# Fitting a minibinder to a charged surface of loops and helices

A surface of loops and charged side chains poses an awkward problem: its polar groups are already comfortable in water, and a binder must compensate for each one it buries. The site considered here, on a structural protein from Alcanivoracaceae (possibly a single domain of it), mixed acidic and basic groups with exposed backbone and several aromatic rings.

Target sequence: MEAPNQFYDKSLPRGIRNNNPGNIRKSGDAWQGLADIQPDSAFFSFADPVYGIRALAKIIRNYRDRYGLHTVEGIINRWAPPVENNTGAYVNAVAAAVGVGPNQPLAFDAGQMRALVSSIIQHENGQQPYSAATIDDGIARAGWA

The starting minibinder, 76 residues long: QIERHPQYQRFLEATGKERLDRETRIRAFVQNYQNAVAAARQGPPPGRGGEEDSDFSFDLDDPDLQEVMRRYREQQ

Structure prediction before any mutation:
Amino acid sequence: MEAPNQFYDKSLPRGIRNNNPGNIRKSGDAWQGLADIQPDSAFFSFADPVYGIRALAKIIRNYRDRYGLHTVEGIINRWAPPVENNTGAYVNAVAAAVGVGPNQPLAFDAGQMRALVSSIIQHENGQQPYSAATIDDGIARAGWA
Amino acid sequence: QIERHPQYQRFLEATGKERLDRETRIRAFVQNYQNAVAAARQGPPPGRGGEEDSDFSFDLDDPDLQEVMRRYREQQ
């Protein structure tokens, strides 16, 4: 596990190389599992992908619990607002991957959570390289059942 | 003096750093505080990762924290 070497591997998508597959931007916030070094000027680097996935899943949990966002459209509009994103295309990709209409309320069961997190990772990075076990571990660490 | 501020204890608990050695804990807190100050000059980023979403966010308007960190900087 040579996290520092990976952080400089430009053949990897930025979110994958940072162990931050949700591309969570640096801010004044702090997260569990941030790497000791932060080589990317704009995005957090996590020590292990499970922590980056946890952070992604925790944001989704907060969206449901704090902002009442229960649909792919609601979640992705907050996650990737139109000012910086093609949010409509993002919504459609995620909704298709989860197997729901964009405005269909989510059950947030384990299958939907895995599909939701995996499709966000796919959209953000152009690939989803993590095992189902790693995805599920990150979801569980974020406080999902 | 850093170690007595309530935001230090909340930071350690929220980020899981309580079991690290003293110098490592202080260094992590100072680095994250400095990042928060720099980020405040740019305004909050749009979308994901807002203040309420993370494990911990500083209250940068806390005058006791401001004074503690001012003194730390002067000793550097």

All structures and changes in binding were predicted by computer, and none was measured at the bench. Each mutant was built from the best design so far, the baseline, and compared with it. Replacements always refer to the binder.

## The long loop and the adjoining helices

The first mutant was A14→V/R48→M. A14, in helix 1, only grazed target Q32. R48, in the binder's long loop, lay against target W79, hydrogen-bonded to the backbone of G22 and W79, and formed a salt bridge with E124. Predicted binding was weaker than the baseline's. V14 reached target A30 and W31, while M48 touched W79 and E124 without polar bonds. Losing those bonds was a plausible cause, although the valine may have contributed.

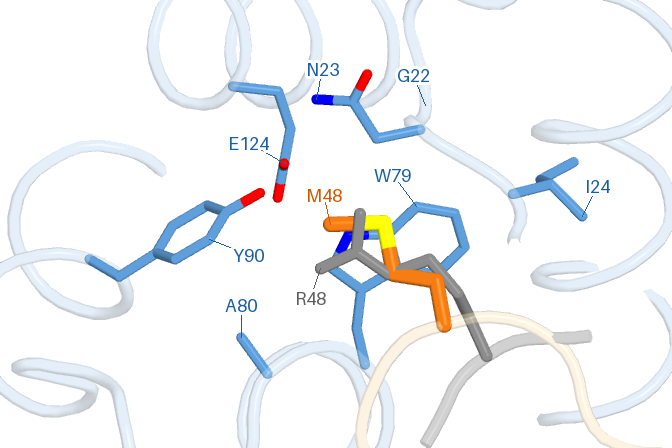
R48→M near target G22, W79 and E124, with the old side chain gray, the new one orange and target residues blue. In every panel, a dashed line is a polar contact in that particular model; some don't hold up in repeat predictions, and the text doesn't count them.

E51→D shortened a loop residue that just brushed target D29. It probably left the binder holding on about as tightly, and was not kept. D51 found no lasting partner, and gains and losses elsewhere in the loop may have cancelled out.

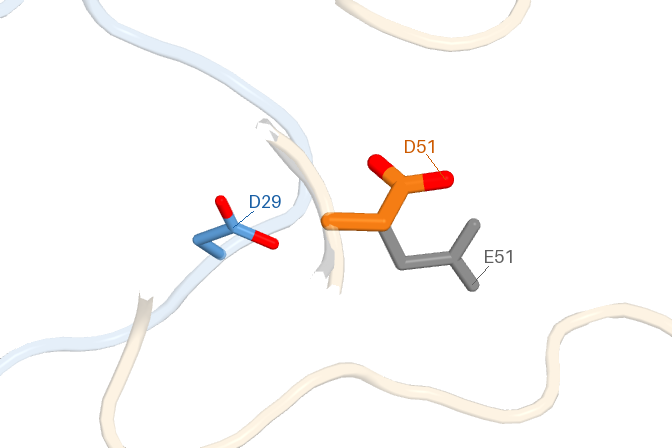
E51→D beside target D29.

A36→Q changed a helix 2 alanine that rested on target G28. Predicted binding deteriorated sharply, and the binder could no longer be placed reliably. Helix 2 may have approached the target backbone too closely to admit a glutamine.

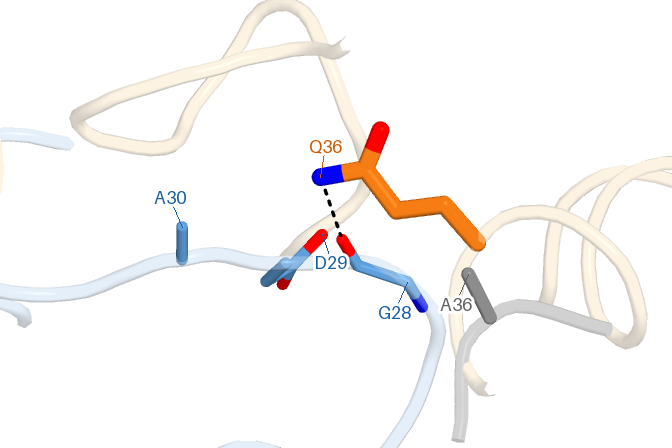
A36→Q with target G28, D29 and A30.

R48→I altered only the arginine that engaged target G22, W79 and E124. Modelled binding was weaker than that of the baseline. I48 nestled against target I59 and W79 but offered neither the hydrogen bonds nor the salt bridge, suggesting that hydrophobic contact could not stand in for the guanidinium group.

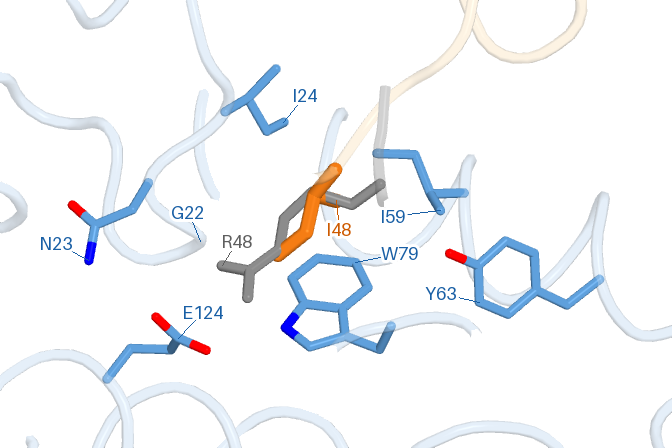
R48→I among target G22, I59, W79 and E124.

D53→E/F56→N changed two loop residues. D53 touched target I59 and used its backbone to hydrogen-bond with K58 and N62; F56 leaned on target A30 and paired with its backbone. The combination probably left binding much looser, and no trustworthy arrangement emerged. Either the longer acid or the missing ring could have unsettled the loop.

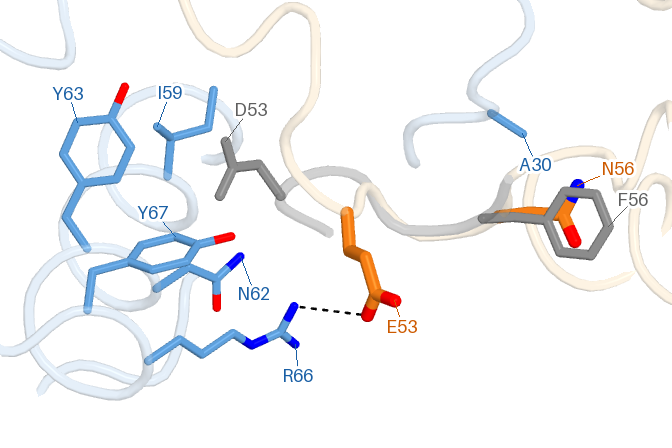
D53→E/F56→N with target A30, I59 and N62.

## Along the target loop from K26 to A30

N35→D put a negative charge on helix 2, where the asparagine had skimmed target S27 and G28. Predicted binding improved, and this mutant became the baseline. D35 lay against target K26 and formed a salt bridge with it, the likely source of the gain. Elsewhere, binder K17 paired with target D36, and binder F58 made a backbone hydrogen bond with target G28.

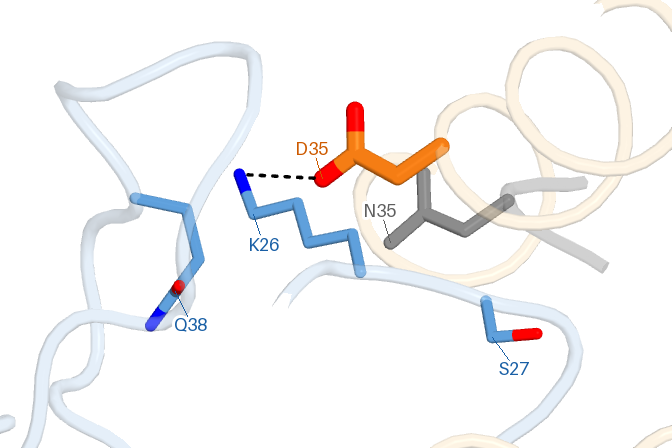
N35→D near target K26, S27 and Q38.

S57→V replaced a loop serine that by now made only glancing contact with target G28 and D29. Computed binding was far stronger than the baseline's, and the valine was carried forward. V57 touched those residues just as lightly, so its own contacts did not explain the result. Farther away, binder T15 gained a backbone hydrogen bond with target G33, and binder K17 and T24 settled against target L34 and D36, respectively. The β-branched side chain may have restricted the loop in a way that seated the whole binder better.

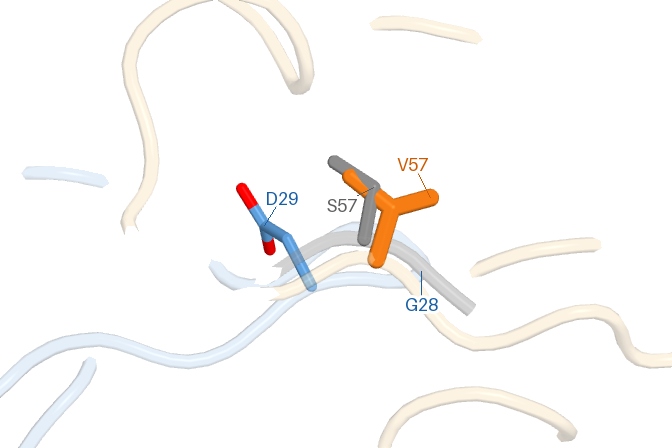
S57→V beside target G28 and D29.

R25→Q/E51→P combined a helix 2 arginine lacking any steady target partner with the loop glutamate, which now lay on target S27 and D29 and hydrogen-bonded to the G28 backbone. The pair probably tightened binding, and both replacements entered the baseline. Q25 remained unengaged, while P51 kept the contacts with target S27 and D29 without the hydrogen bond. Proline may have stiffened the loop favorably, but its effect was not separated from the glutamine's.

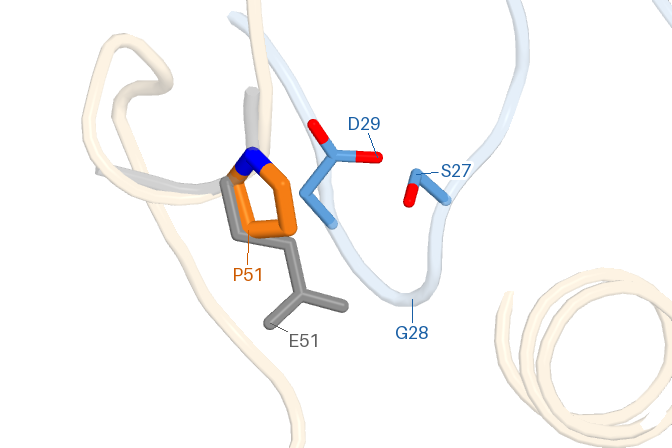
E51→P against target S27, G28 and D29.

## Around target W79 and the binder's proline stretch

In A14→T/R48→L, the alanine had been brushing target W31 and Q32. The arginine now lay on target W79, paired with its backbone, hydrogen-bonded to N85 and retained the E124 salt bridge. Predicted binding deteriorated severely, leaving no dependable model of the complex. This fitted a need for arginine's polar tip, though the threonine could have shared the blame.

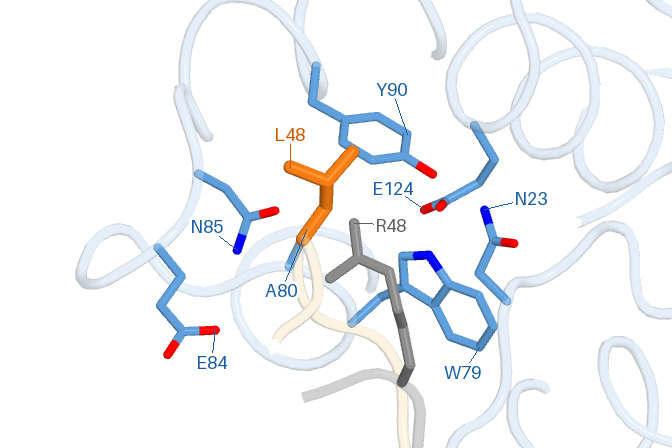
R48→L laid onto the earlier design's pose, near target W79, N85 and E124.

R48→A, on its own, cut back the side chain that reached target N85 and E124. Modelled binding was far weaker than the baseline's. A48 still touched target W79 and paired with its backbone, but the side-chain bonds vanished, as did a hydrogen bond from binder G49 to target Y63. Contact with the tryptophan was apparently not enough.

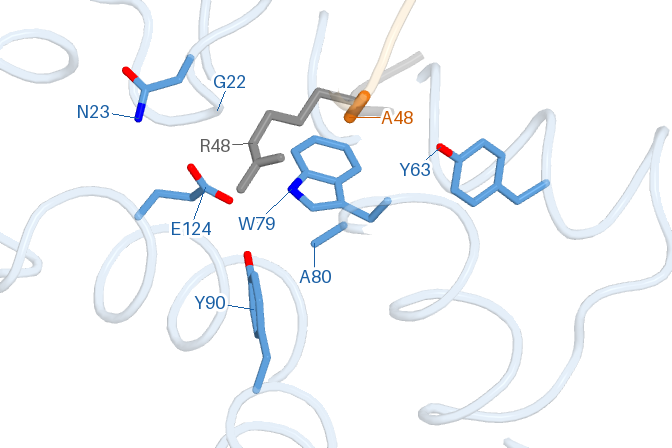
R48→A with target Y63, W79 and E124.

P44→R replaced a loop proline that hardly met target S27. It probably left binding about as tight, and the baseline stood. R44 merely grazed target K26 and S27, consistent with a peripheral position where the new charge had no partner.

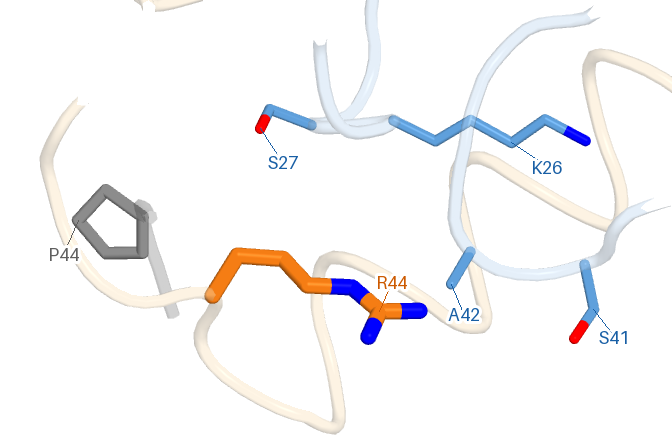
P44→R near target K26, S27 and S41.

P45→K changed the next proline, which rested on target R25 and S27. Predicted binding persisted essentially unchanged, and the lysine was not adopted. K45 retained the contact with target R25, so this particular ring seemed dispensable.

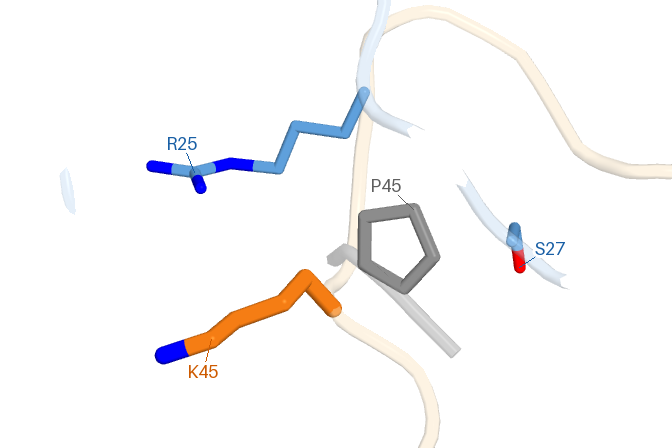
P45→K beside target R25 and S27.

## Helix 2 and the length of the loop

D35→N restored the original amide in place of the acid paired with target K26. The reversal probably left the binder attached far less tightly. N35 still lay against the lysine, but the salt bridge was gone. Because the two side chains are almost the same size, the forward and reverse replacements together pointed to charge as the deciding property.

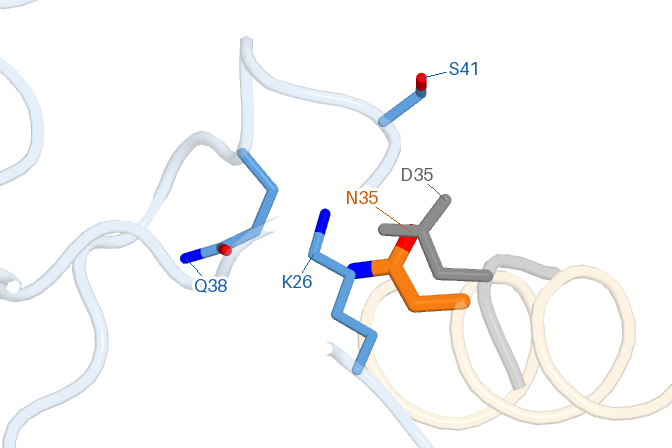
D35→N with target K26, Q38 and S41.

N32→I/F56→L replaced a helix 2 asparagine in faint contact with target A30, L34 and Q38, along with the phenylalanine on target A30. Predicted binding deteriorated. I32 pressed against target L34 and Q38, and L56 preserved both the packing and the backbone bond at A30. However, binder F11, T15 and K17 lost their packing against target A30, W31 and L34, respectively. Either replacement might have eased helix 1 away.

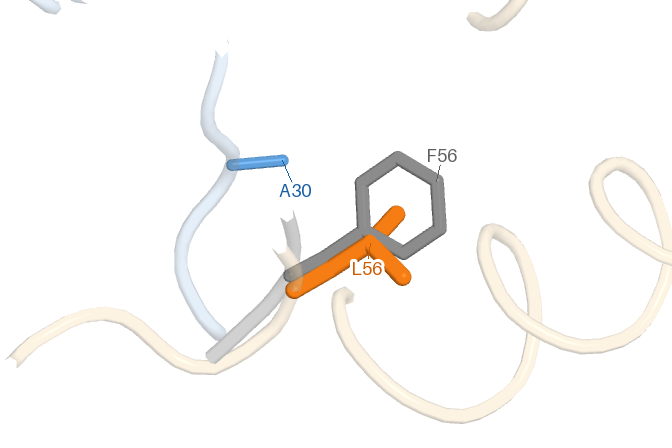
F56→L beside target A30.

E52→W exchanged a loop glutamate that formed a salt bridge with target R78 and hydrogen-bonded through its backbone to R66. Computed binding was much weaker than the baseline's. W52 kept the backbone bond but lost the salt bridge, and the hydrogen bonds around binder R48 and G49 were rearranged or lost. A bulky neutral ring presumably suited this basic patch less well than an acid.

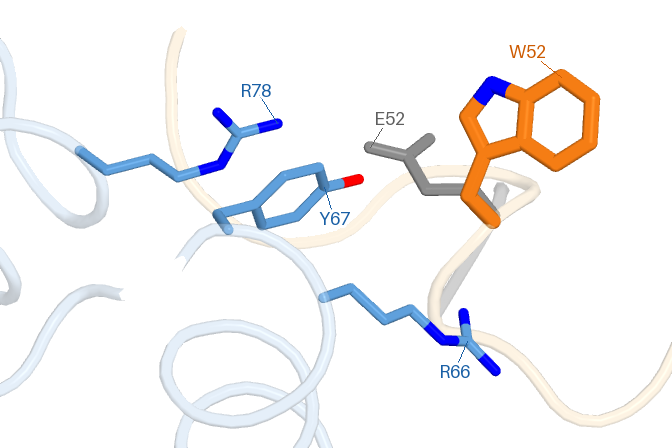
E52→W among target R66, Y67 and R78.

P46→K replaced a loop proline lying against target E84. It probably left binding just as tight, so the proline stayed. K46 touched target V83 and E84 without forming a salt bridge, perhaps because an exposed, flexible lysine gained little by giving up water.

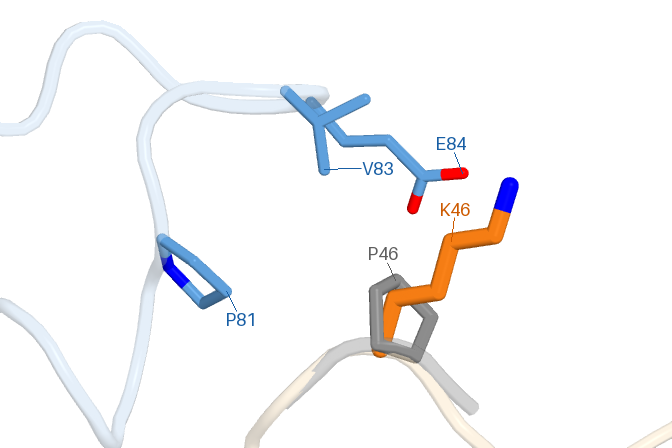
P46→K near target P81, V83 and E84.

Q31→Y/D53→S altered both helix 2 and the loop. Q31 lay on target Q38 and hydrogen-bonded to its backbone; D53 touched target W31 and I59 and hydrogen-bonded to K58 and N62. Predicted binding deteriorated greatly. The binder shifted, bringing Y31 onto target S27, G28 and D29, leaving S53 scarcely in contact and breaking interactions at binder T15 and K17. Both mutants that changed D53 fared badly, but neither changed it alone.

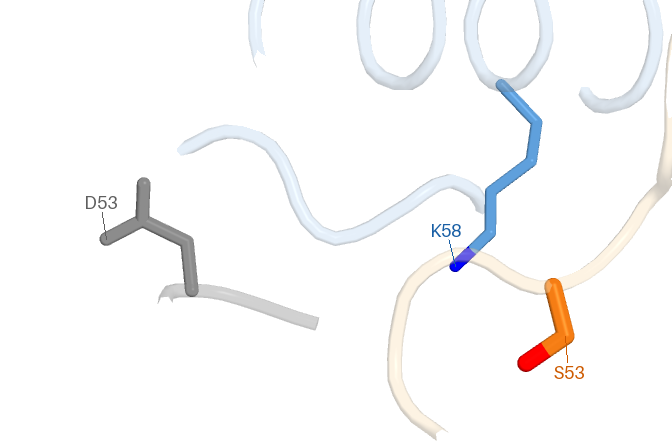
D53→S near target K58, with the old binder laid onto the new pose.

## The interface as a whole

The best design was R25→Q/N35→D/E51→P/S57→V, which had a confidently modelled interface and was predicted to bind far better than the start.

Its sequence: QIERHPQYQRFLEATGKERLDRETQIRAFVQNYQDAVAAARQGPPPGRGGPEDSDFVFDLDDPDLQEVMRRYREQQ

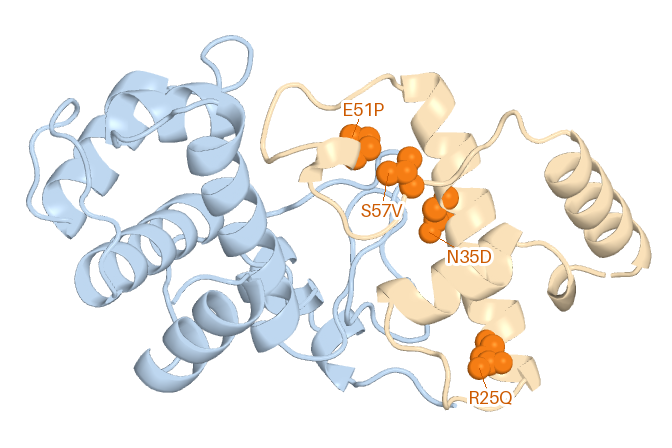
The whole final complex, with the target pale blue, the binder pale orange and side chains that differ from the start as orange spheres.

The predictions favored a binder that answered the target's charges locally: aspartate at 35 for target K26, glutamate at 52 for target R78, and arginine at 48 to lie on target W79 while reaching E124. They also favored valine over serine at 57 and, less certainly, proline at 51, possibly for shaping the loop. In the modelled complex, binder residues 53 to 56 and 58 supplied backbone hydrogen bonds, with D55 also pairing with target R54 and K58, while binder T15 and K17 held the target loop from W31 to D36. The importance of binder T15, K17 and D55 was inferred from contacts alone.

Binder positions 44 to 46 each tolerated a basic residue without predicted benefit. The predictions argued against a larger side chain such as glutamine at 36, a hydrophobic substitute at 48, and loss of the acid at 35 or 52. On the weaker evidence of paired replacements, they also favored keeping binder D53 and F56.